# Substitutions in an antibody Fv against a DUF427 protein

The target is a DUF427 domain-containing protein from Alphaproteobacteria: MFVASLGDTVIAKSEDCLVIENNIYFPENDVKTEYLFQTETLTRCPWKGMATYFDIKTMENSVKDGAWSYLRPKSKAKRIKGHIAFWKDVVVKELPAN

The starting antibody Fv is: VH: QVQLVQSGAEVKKPGASVKVSCKASGYTFTNDDIQWVRQAPGQGLEWMGEIVPGVDAIEYTENFKDRVTMTRDTSTSTVYMELSSLRSEDTAVYYCARGLSYTRISVSKGVWGQGTLVTVSS VL: DIQMTQSPSSLSASVGDRVTITCGASENIGYALNWYQQKPGKAPKLLIYGAKKLYDGVPSRFSGSGSGTDFTLTISSLQPEDFATYYCQNELSPVSTFGQGTKVEIK

Predicted complex (target, then binder):
């Protein structure tokens, strides 16, 4: 079980995350995407493809480019399609599955 | 310095195959993709596919997937593109190019090979 | 595959003119678009990446704009060395695609 939070606001919670290169990827359906707003920021990984970035905006907090996703990943990385990862002030914790 | 050096021009008959090499130097060969792009005389650029040597990741366009094979030799920092069942419309300059790899703080140097003319004629 | 359509196919302009070239994508590609310049007998040369980011060493008279499906390359004051063919490239999908090119001729 992983939980992503910005301040006191839970923005994602899932038992179905992928761990790739030490980043936790949440299935999109387990993310509160109403808090995510696509920006013009891109990074390109040779084998994963193009990462698209999102601002995170909640009632009380915002983080520029605090989330990323590979919307059309390359073949070797197709399993991360539809997943979102977080960084910066977003705190990602692993919790026991009780 | 970052460099891609391609093999020399080739003349082939219809139905033959051609294998073009692309030798990389001046960067970590295994980390970046090498893309293949061709240009027929007087025509635009046509992306064919790519290979990421370090993770054996390959993409082909639909037009070429049945006729193109991309391989690498990490000991010589060389990638190869082989196109089979050649036709006259395959006459083109074939380029290899280093794919851009960019993070939040850096971008890799984009480099193209010098091009390899492949002529297919009866 | 995502199709890229450039307009115009060619144009003639005078030194000092403002030149615009457009590129349309068949699907939303966000900002994942590059612009290249190619002179006769030479490999293409990157001008713009990420739709609007100027590649190192490229003159500031070149700029890119747009997102989603509609993109523009602008040359603010055309110079004699800018006669070339210009290509846009989609980099979002696993399969990259180029526009058909725009030839810019100096009057």
């Amino acid at each position: 079980m992983f939980v992503a939070s910005l301040g006191d606001t839970v923005i994602a919670k899932s038992e179905d995350c992928l761990v790739i290169e030490n980043n936790i990827y949440f299935p999109e359906n387990d993310v509160k995407t109403e808090y995510l707003f696509q920006t013009e920021t891109l990074t390109r990984c040779p084998w994963k493809g193009m990462a698209t970035y999102f601002d995170i905006k909640t009632m009380e907090n915002s983080v520029k480019d605090g989330a990323w996703s590979y919307l059309r990943p390359k073949s070797k990385a197709k399993r991360i399609k539809g997943h979102i990862a977080f960084w910066k002030d977003v705190v990602v914790k692993e919790l026991p599955a009780n | 310095q970052v460099q891609l050096v391609q093999s020399g021009a080739e003349v082939k008959k219809p139905g033959a195959s051609v294998k073009v090499s692309c030798k990389a130097s001046g960067y970590t060969f295994t980390n970046d993709d090498i893309q293949w792009v061709r240009q027929a005389p007087g025509q635009g650029l046509e992306w064919m596919g790519e290979i990421v040597p370090g993770v054996d990741a390959i993409e082909y366009t639909e037009n070429f997937k049945d006729r193109v094979t991309m391989t690498r030799d990490t000991s010589t920092s060389t990638v190869y593109m082989e196109l089979s069942s050649l036709r006259s419309e395959d006459t083109a300059v074939y380029y290899c190019a280093r794919g851009l790899s960019y993070t939040r703080i850096s971008v890799s140097k984009g480099v193209w090979g010098q091009g390899t003319l492949v002529t297919v004629s009866s | 595959d995502i199709q890229m359509t450039q307009s115009p196919s060619s144009l003639s302009a005078s030194v000092g003119d403002r030149v615009t070239i457009t590129c349309g994508a068949s699907e939303n590609i966000g900002y994942a678009l590059n612009w290249y310049q190619q002179k006769p007998g030479k490999a293409p040369k990157l001008l713009i990446y990420g739709a609007k980011k100027l590649y190192d060493g490229v003159p500031s008279r070149f700029s890119g704009s747009g997102s989603g499906t509609d993109f523009t390359l602008t040359i603010s004051s055309l110079q004699p060395e800018d006669f070339a063919t210009y290509y846009c490239q989609n980099e979002l999908s696993p399969v990259s695609t180029f526009g058909q090119g725009t030839k810019v001729e100096i009057k």

The site includes strand residues Leu42, Thr43, Arg44 and Met50, together with loops bearing Glu40, Pro46, Trp47, Trp87 and the basic trio Arg72, Lys74 and Lys76. Target residues have no prefix; antibody residues take H: for the heavy chain or L: for the light, numbered sequentially along each. All structures and binding effects here come from computation, not experiment. Each trial modifies the running best, initially the starting design, and is compared with it.

Trial 1. Glycine in place of H:Asp33, with glutamate in place of L:Ala32, reduces predicted binding. Glycine gives up the aspartate's salt bridge to Arg44, while the glutamate sits against Met50 as alanine did. Either the lost charge pair or a carboxylate beside a nonpolar side chain could be responsible.

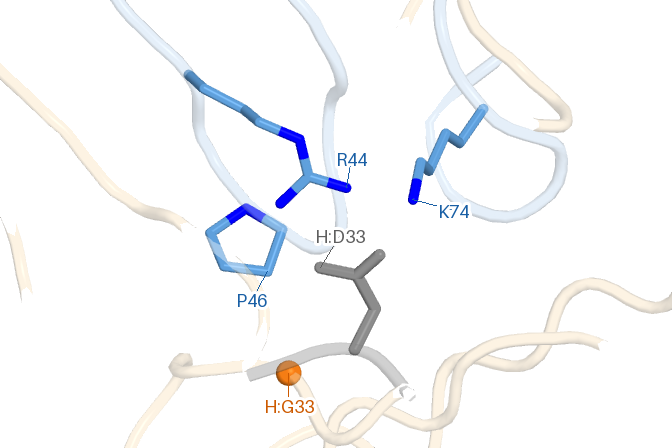
Glycine in place of H:Asp33 near Arg44, Pro46 and Lys74, with the old side chain gray, the new orange and target residues blue. Here and below, any dashes link polar atoms that lie close in one sampled model; only those that persist from model to model count as bonds in the text.

Trial 2. Leucine in place of L:Glu91 leaves predicted binding essentially unchanged. Contact with Met50 survives, but a salt bridge to Arg44 goes. That arginine also pairs with H:Asp33 and H:Glu50, which may make this acid dispensable.

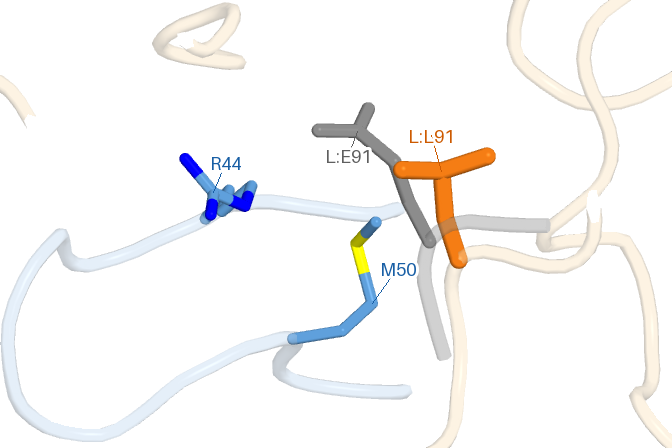
Leucine in place of L:Glu91, with Arg44 and Met50.

Trial 3. Serine in place of H:Asp32 and alanine in place of H:Val55 are predicted to be tolerated. The aspartate only grazes Pro46, so little is lost when serine makes no lasting contact. Alanine still rests on Trp47, although the backbone hydrogen bond to Lys76 disappears.

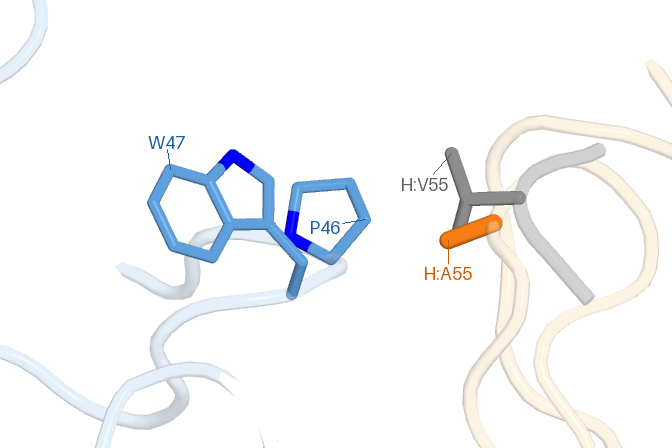
Alanine in place of H:Val55 near Pro46 and Trp47, with the old binder superimposed on the new pose.

Trial 4. With glutamine in place of H:Val55 and glutamate in place of H:Leu100, the design is expected to bind about as well. Glutamine preserves both the Trp47 contact and the backbone hydrogen bond to Lys76. H:Glu100 loses the leucine's backbone hydrogen bond to Arg44 and, despite its charge, forms no salt bridge there.

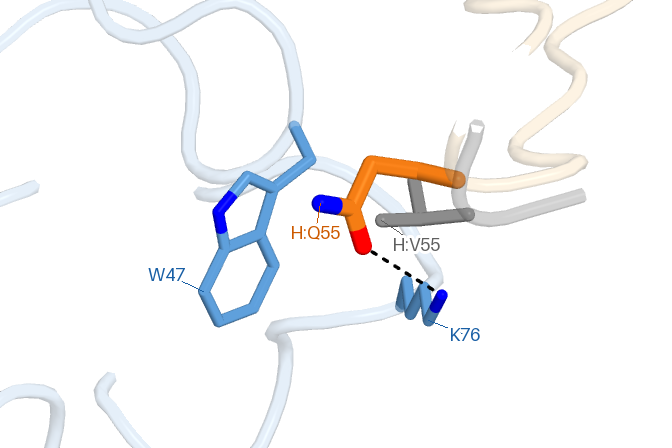
Glutamine in place of H:Val55, with Trp47 and Lys76.

Trial 5. Lysine in place of H:Ala57 and leucine in place of L:Gly50 are together predicted to be damaging. The lysine lies against Lys76, where like charges may repel. The leucine gains contact with Leu42 as H:Tyr102 loses it, suggesting crowding, and the backbone hydrogen bond from H:Val55 to Lys76 also goes. Neither substitution can be blamed alone.

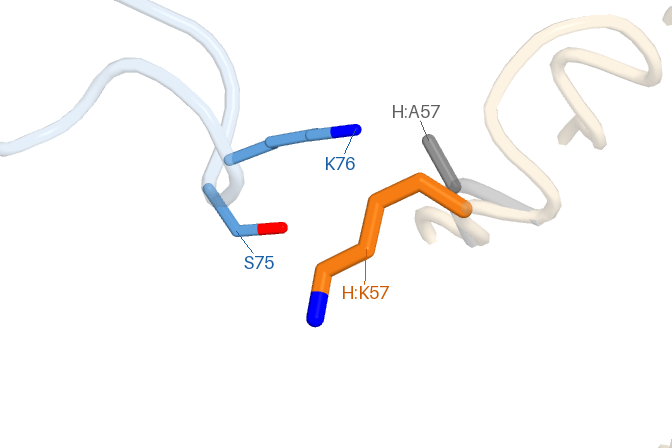
Lysine in place of H:Ala57, with Ser75 and Lys76.

Trial 6. Aspartate in place of H:Asn31, with serine in place of L:Lys52, makes no clear difference to predicted binding. Position H:31 stays at the fringe of Pro46. Serine gives up the lysine's salt bridge to Glu40, so that pair seems to contribute little.

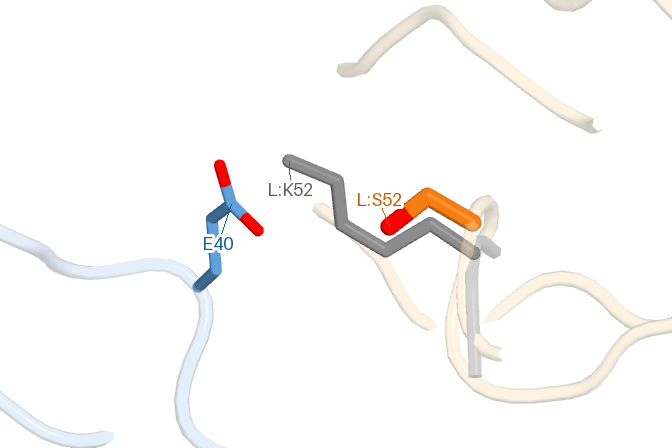
Serine in place of L:Lys52, with Glu40.

Trial 7. Leucine in place of H:Ile58 is predicted to be tolerated. Both isomers only brush Ser75, so moving the branch point changes little at the interface. The starting design remains the running best.

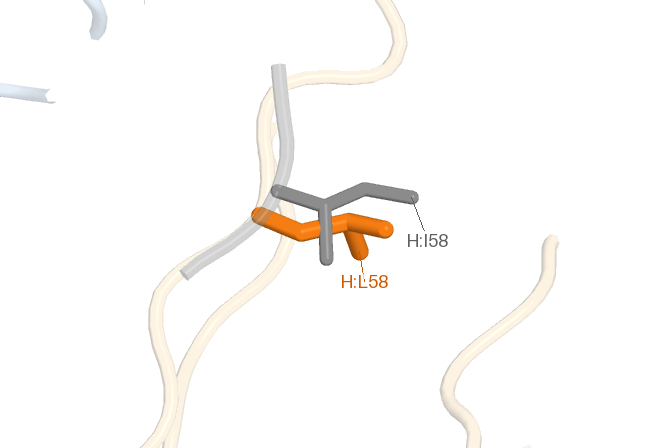
Leucine in place of H:Ile58, with no target residue near enough to show.

Trial 8. Threonine in place of H:Ser101 and isoleucine in place of H:Arg104 improve predicted binding. Where arginine meets only Trp87, isoleucine reaches Thr41, Tyr53 and Trp87; a branched hydrocarbon plausibly suits this largely aromatic patch better than a flexible, charged chain. Threonine stays on Pro46 but lacks serine's hydrogen bond to the Arg44 backbone, while L:Ser93 gains one to the Met50 backbone. The credit cannot be divided, and both substitutions enter the running best.

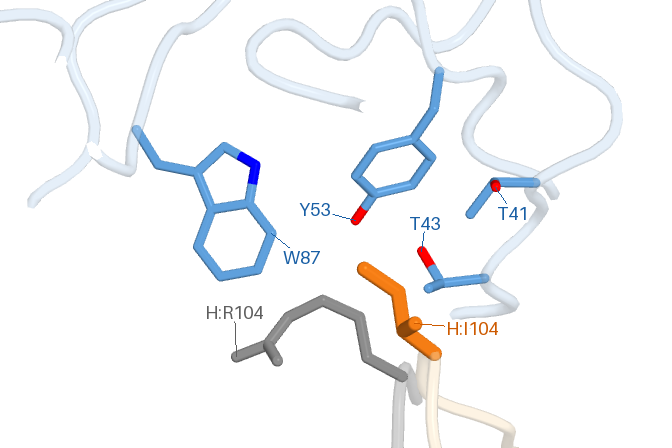
Isoleucine in place of H:Arg104, with Thr41, Thr43, Tyr53 and Trp87.

Trial 9. Phenylalanine in place of H:Asp33 is expected to give a weaker binder. In the running best, the aspartate forms salt bridges with both Arg44 and Lys74. The ring leans on Arg44 and Pro46 but cannot balance either charge. Together with trial 1, this suggests that the position needs its acid.

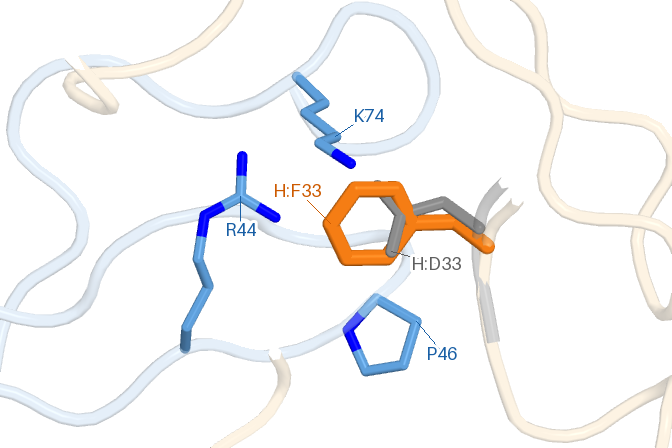
Phenylalanine in place of H:Asp33, with Arg44, Pro46 and Lys74.

Trial 10. With valine in place of H:Glu50 and phenylalanine in place of H:Tyr102, predicted binding holds steady. Phenylalanine reproduces the tyrosine's contacts, whereas valine forfeits salt bridges to Arg44 and Lys74. The contacts do not explain why this acid appears easier to spare than H:Asp33, which has the same partners.

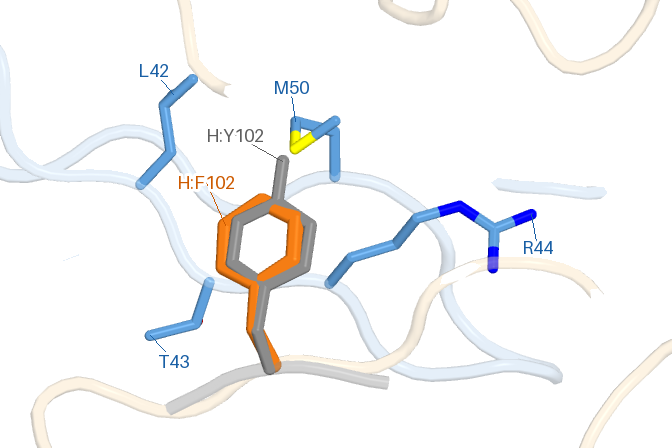
Phenylalanine in place of H:Tyr102, with Leu42, Thr43, Arg44 and Met50.

Trial 11. Glutamate in place of L:Tyr31 leaves the design about as likely to bind, by the model. The tyrosine lies across Glu40 and Leu42; glutamate loses Leu42 and brings a like charge close to Glu40. Water may screen the repulsion, though the contacts alone do not show why it is tolerated.

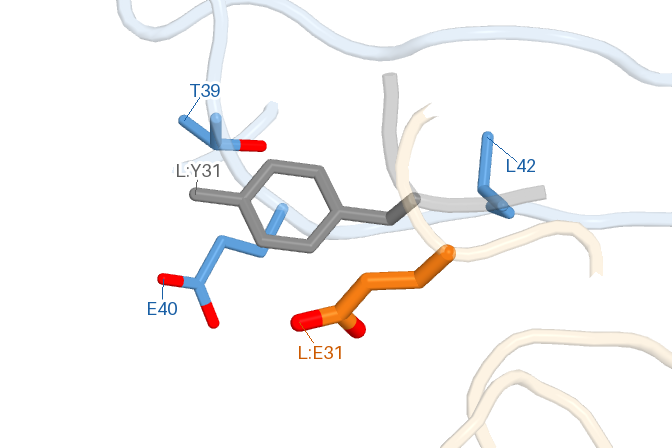
Glutamate in place of L:Tyr31, with Thr39, Glu40 and Leu42.

Trial 12. Histidine in place of L:Ala32 and tyrosine in place of L:Leu92 make the design less likely to bind, by the model. Histidine touches Leu42 as well as Met50, and tyrosine stays against Arg72. However, L:Glu91 loses contact with Met50, and L:Ser93 with both Met50 and Lys74. As in trial 1, a larger residue at L:32 may fit poorly, but neither trial isolates it.

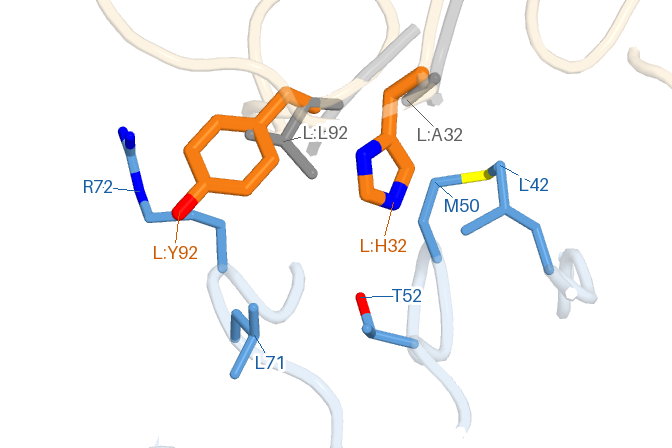
Histidine in place of L:Ala32 and tyrosine in place of L:Leu92, with Leu42, Met50, Thr52, Leu71 and Arg72.

Trial 13. Phenylalanine in place of H:Tyr102, now on its own, leaves predicted binding unchanged. Either ring nestles among Leu42, Thr43, Arg44 and Met50, and the main-chain hydrogen bond with Arg44 persists. The hydroxyl therefore appears unnecessary.

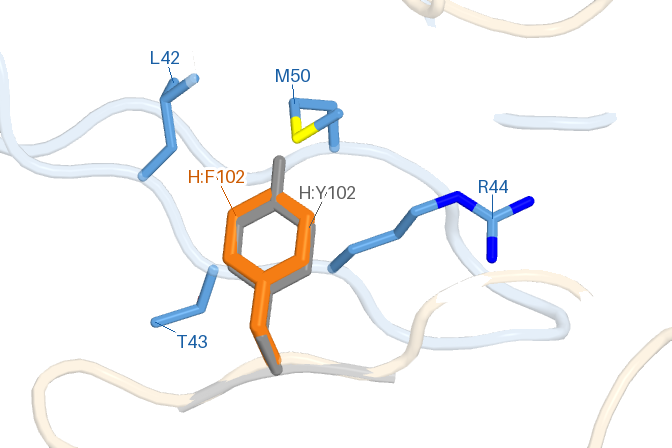
Phenylalanine in place of H:Tyr102, beside Leu42, Thr43, Arg44 and Met50.

Trial 14. Valine in place of H:Glu59 and glutamine in place of L:Ser93 are predicted to be tolerated. Valine abandons the glutamate's hydrogen bonding to Ser75, glutamine loses the serine's bond to the Met50 backbone, and neither keeps contact with Lys74. Such polar interactions may offer little over the same groups' bonds to water.

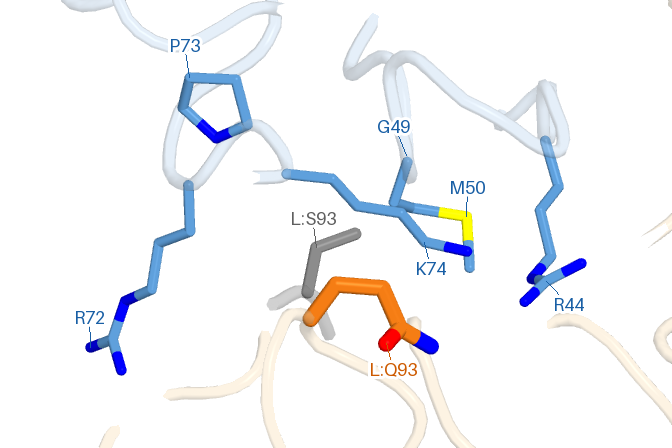
Glutamine in place of L:Ser93, with Arg44, Gly49, Met50, Arg72, Pro73 and Lys74.

Trial 15. Methionine in place of L:Tyr31, with leucine in place of L:Lys52, is expected to give a comparable binder. Methionine covers Glu40 and Leu42 as the ring did, while leucine cannot keep the salt bridge to Glu40. In line with trials 6 and 11, charge pairing around Glu40 seems unimportant.

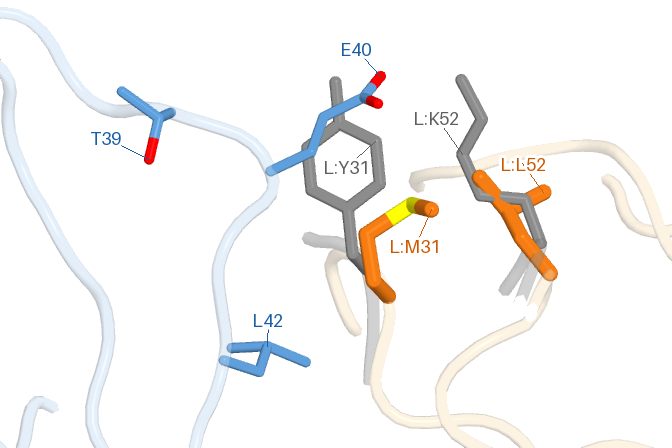
Methionine in place of L:Tyr31 and leucine in place of L:Lys52, with Thr39, Glu40 and Leu42.

Trial 16. Tyrosine in place of H:Asp32 has no appreciable effect on predicted binding. Despite its size, tyrosine only skims Pro46, like the aspartate. H:Thr101 loses its Pro46 contact and packing around Lys74 loosens, apparently at little net cost.

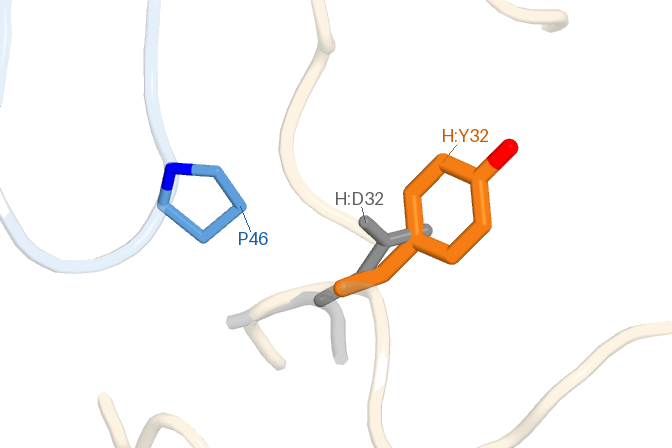
Tyrosine in place of H:Asp32, with Pro46.

Trial 17. With alanine in place of H:Gly99 and glycine in place of H:Leu100, predicted binding is reduced. The backbone hydrogen bond to Arg44 shifts from H:100 to H:99, while H:Thr101 loses contact with Pro46 and H:Val52 with Trp47. Since trial 4 loses the H:100 bond without penalty, a likelier cause is that relocating the flexible glycine alters the shape of CDR-H3.

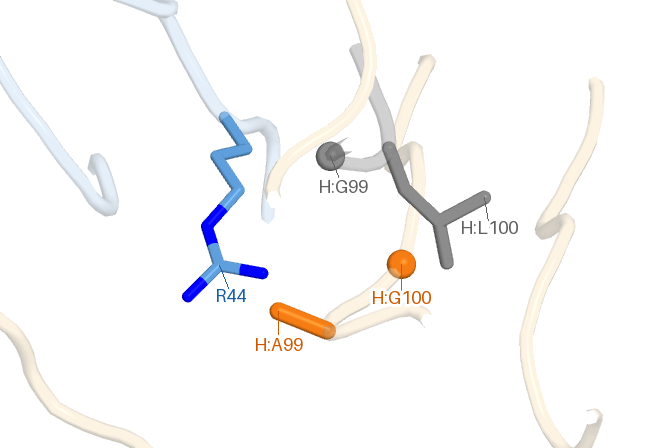
Alanine in place of H:Gly99 and glycine in place of H:Leu100, with Arg44.

Trial 18. Phenylalanine in place of L:Leu92 is predicted to be advantageous and joins the running best. The ring keeps Arg72 and adds Leu71, while L:Pro94 settles against Arg72 and Lys74. This broader packing seems to outweigh contacts lost by L:Glu91 and L:Ser93. Tyrosine here does not reach Leu71 in trial 12, where either its hydroxyl or the accompanying histidine could explain the different result.

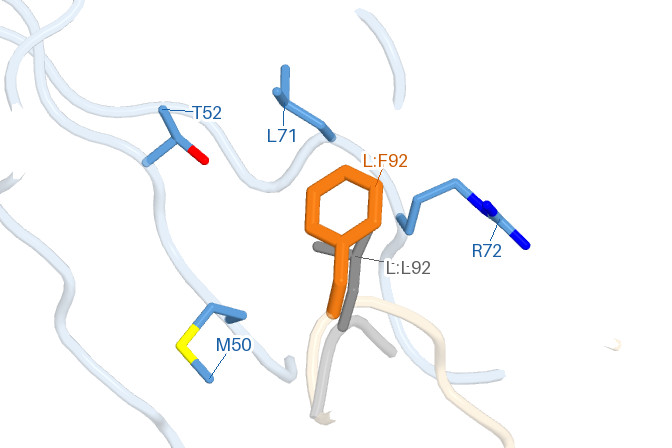
Phenylalanine in place of L:Leu92, with Met50, Thr52, Leu71 and Arg72.

The overall best design carries H:Thr101, H:Ile104 and L:Phe92. Its interface is modelled with confidence, and its predicted binding is greatly improved over the start.

Its sequence is: VH: QVQLVQSGAEVKKPGASVKVSCKASGYTFTNDDIQWVRQAPGQGLEWMGEIVPGVDAIEYTENFKDRVTMTRDTSTSTVYMELSSLRSEDTAVYYCARGLTYTIISVSKGVWGQGTLVTVSS VL: DIQMTQSPSSLSASVGDRVTITCGASENIGYALNWYQQKPGKAPKLLIYGAKKLYDGVPSRFSGSGSGTDFTLTISSLQPEDFATYYCQNEFSPVSTFGQGTKVEIK

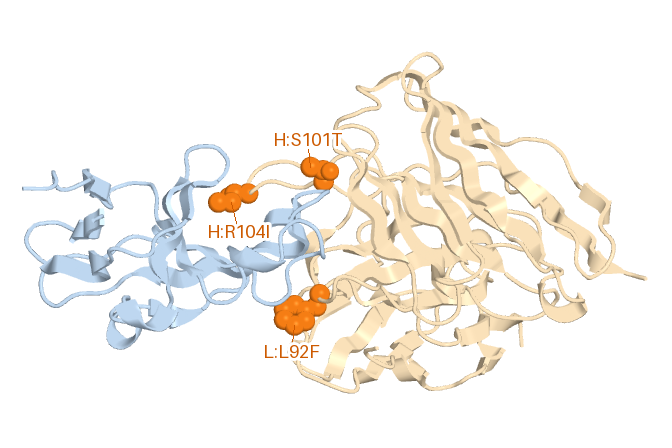
The final complex, with the target pale blue, the binder pale orange and side chains that differ from the start as orange spheres.

The predictions favor a binder that meets Arg44 and Lys74 with negative charge and covers the surrounding surface with well-fitted nonpolar groups. Aspartate at H:33 appears to be the key acid; H:Glu50 and L:Glu91 can each be spared, though they are never removed together. An aromatic ring at H:102, with or without a hydroxyl, suits Leu42, Thr43, Arg44 and Met50. Isoleucine at H:104 against Thr41, Tyr53 and Trp87 is favored in combination with threonine at H:101 on Pro46. Phenylalanine at L:92, against Leu71 and Arg72, helps as a single substitution.

The predictions argue against removing the H:33 acid. More tentatively, because the evidence comes from paired substitutions, they also disfavor enlarging L:Ala32 or L:Gly50, placing a positive charge at H:57 beside Lys76, and moving the glycine from H:99 to H:100. The positions facing Glu40 and Ser75, along with H:31, H:32 and H:55, accept the changes tried but show no predicted gain from them.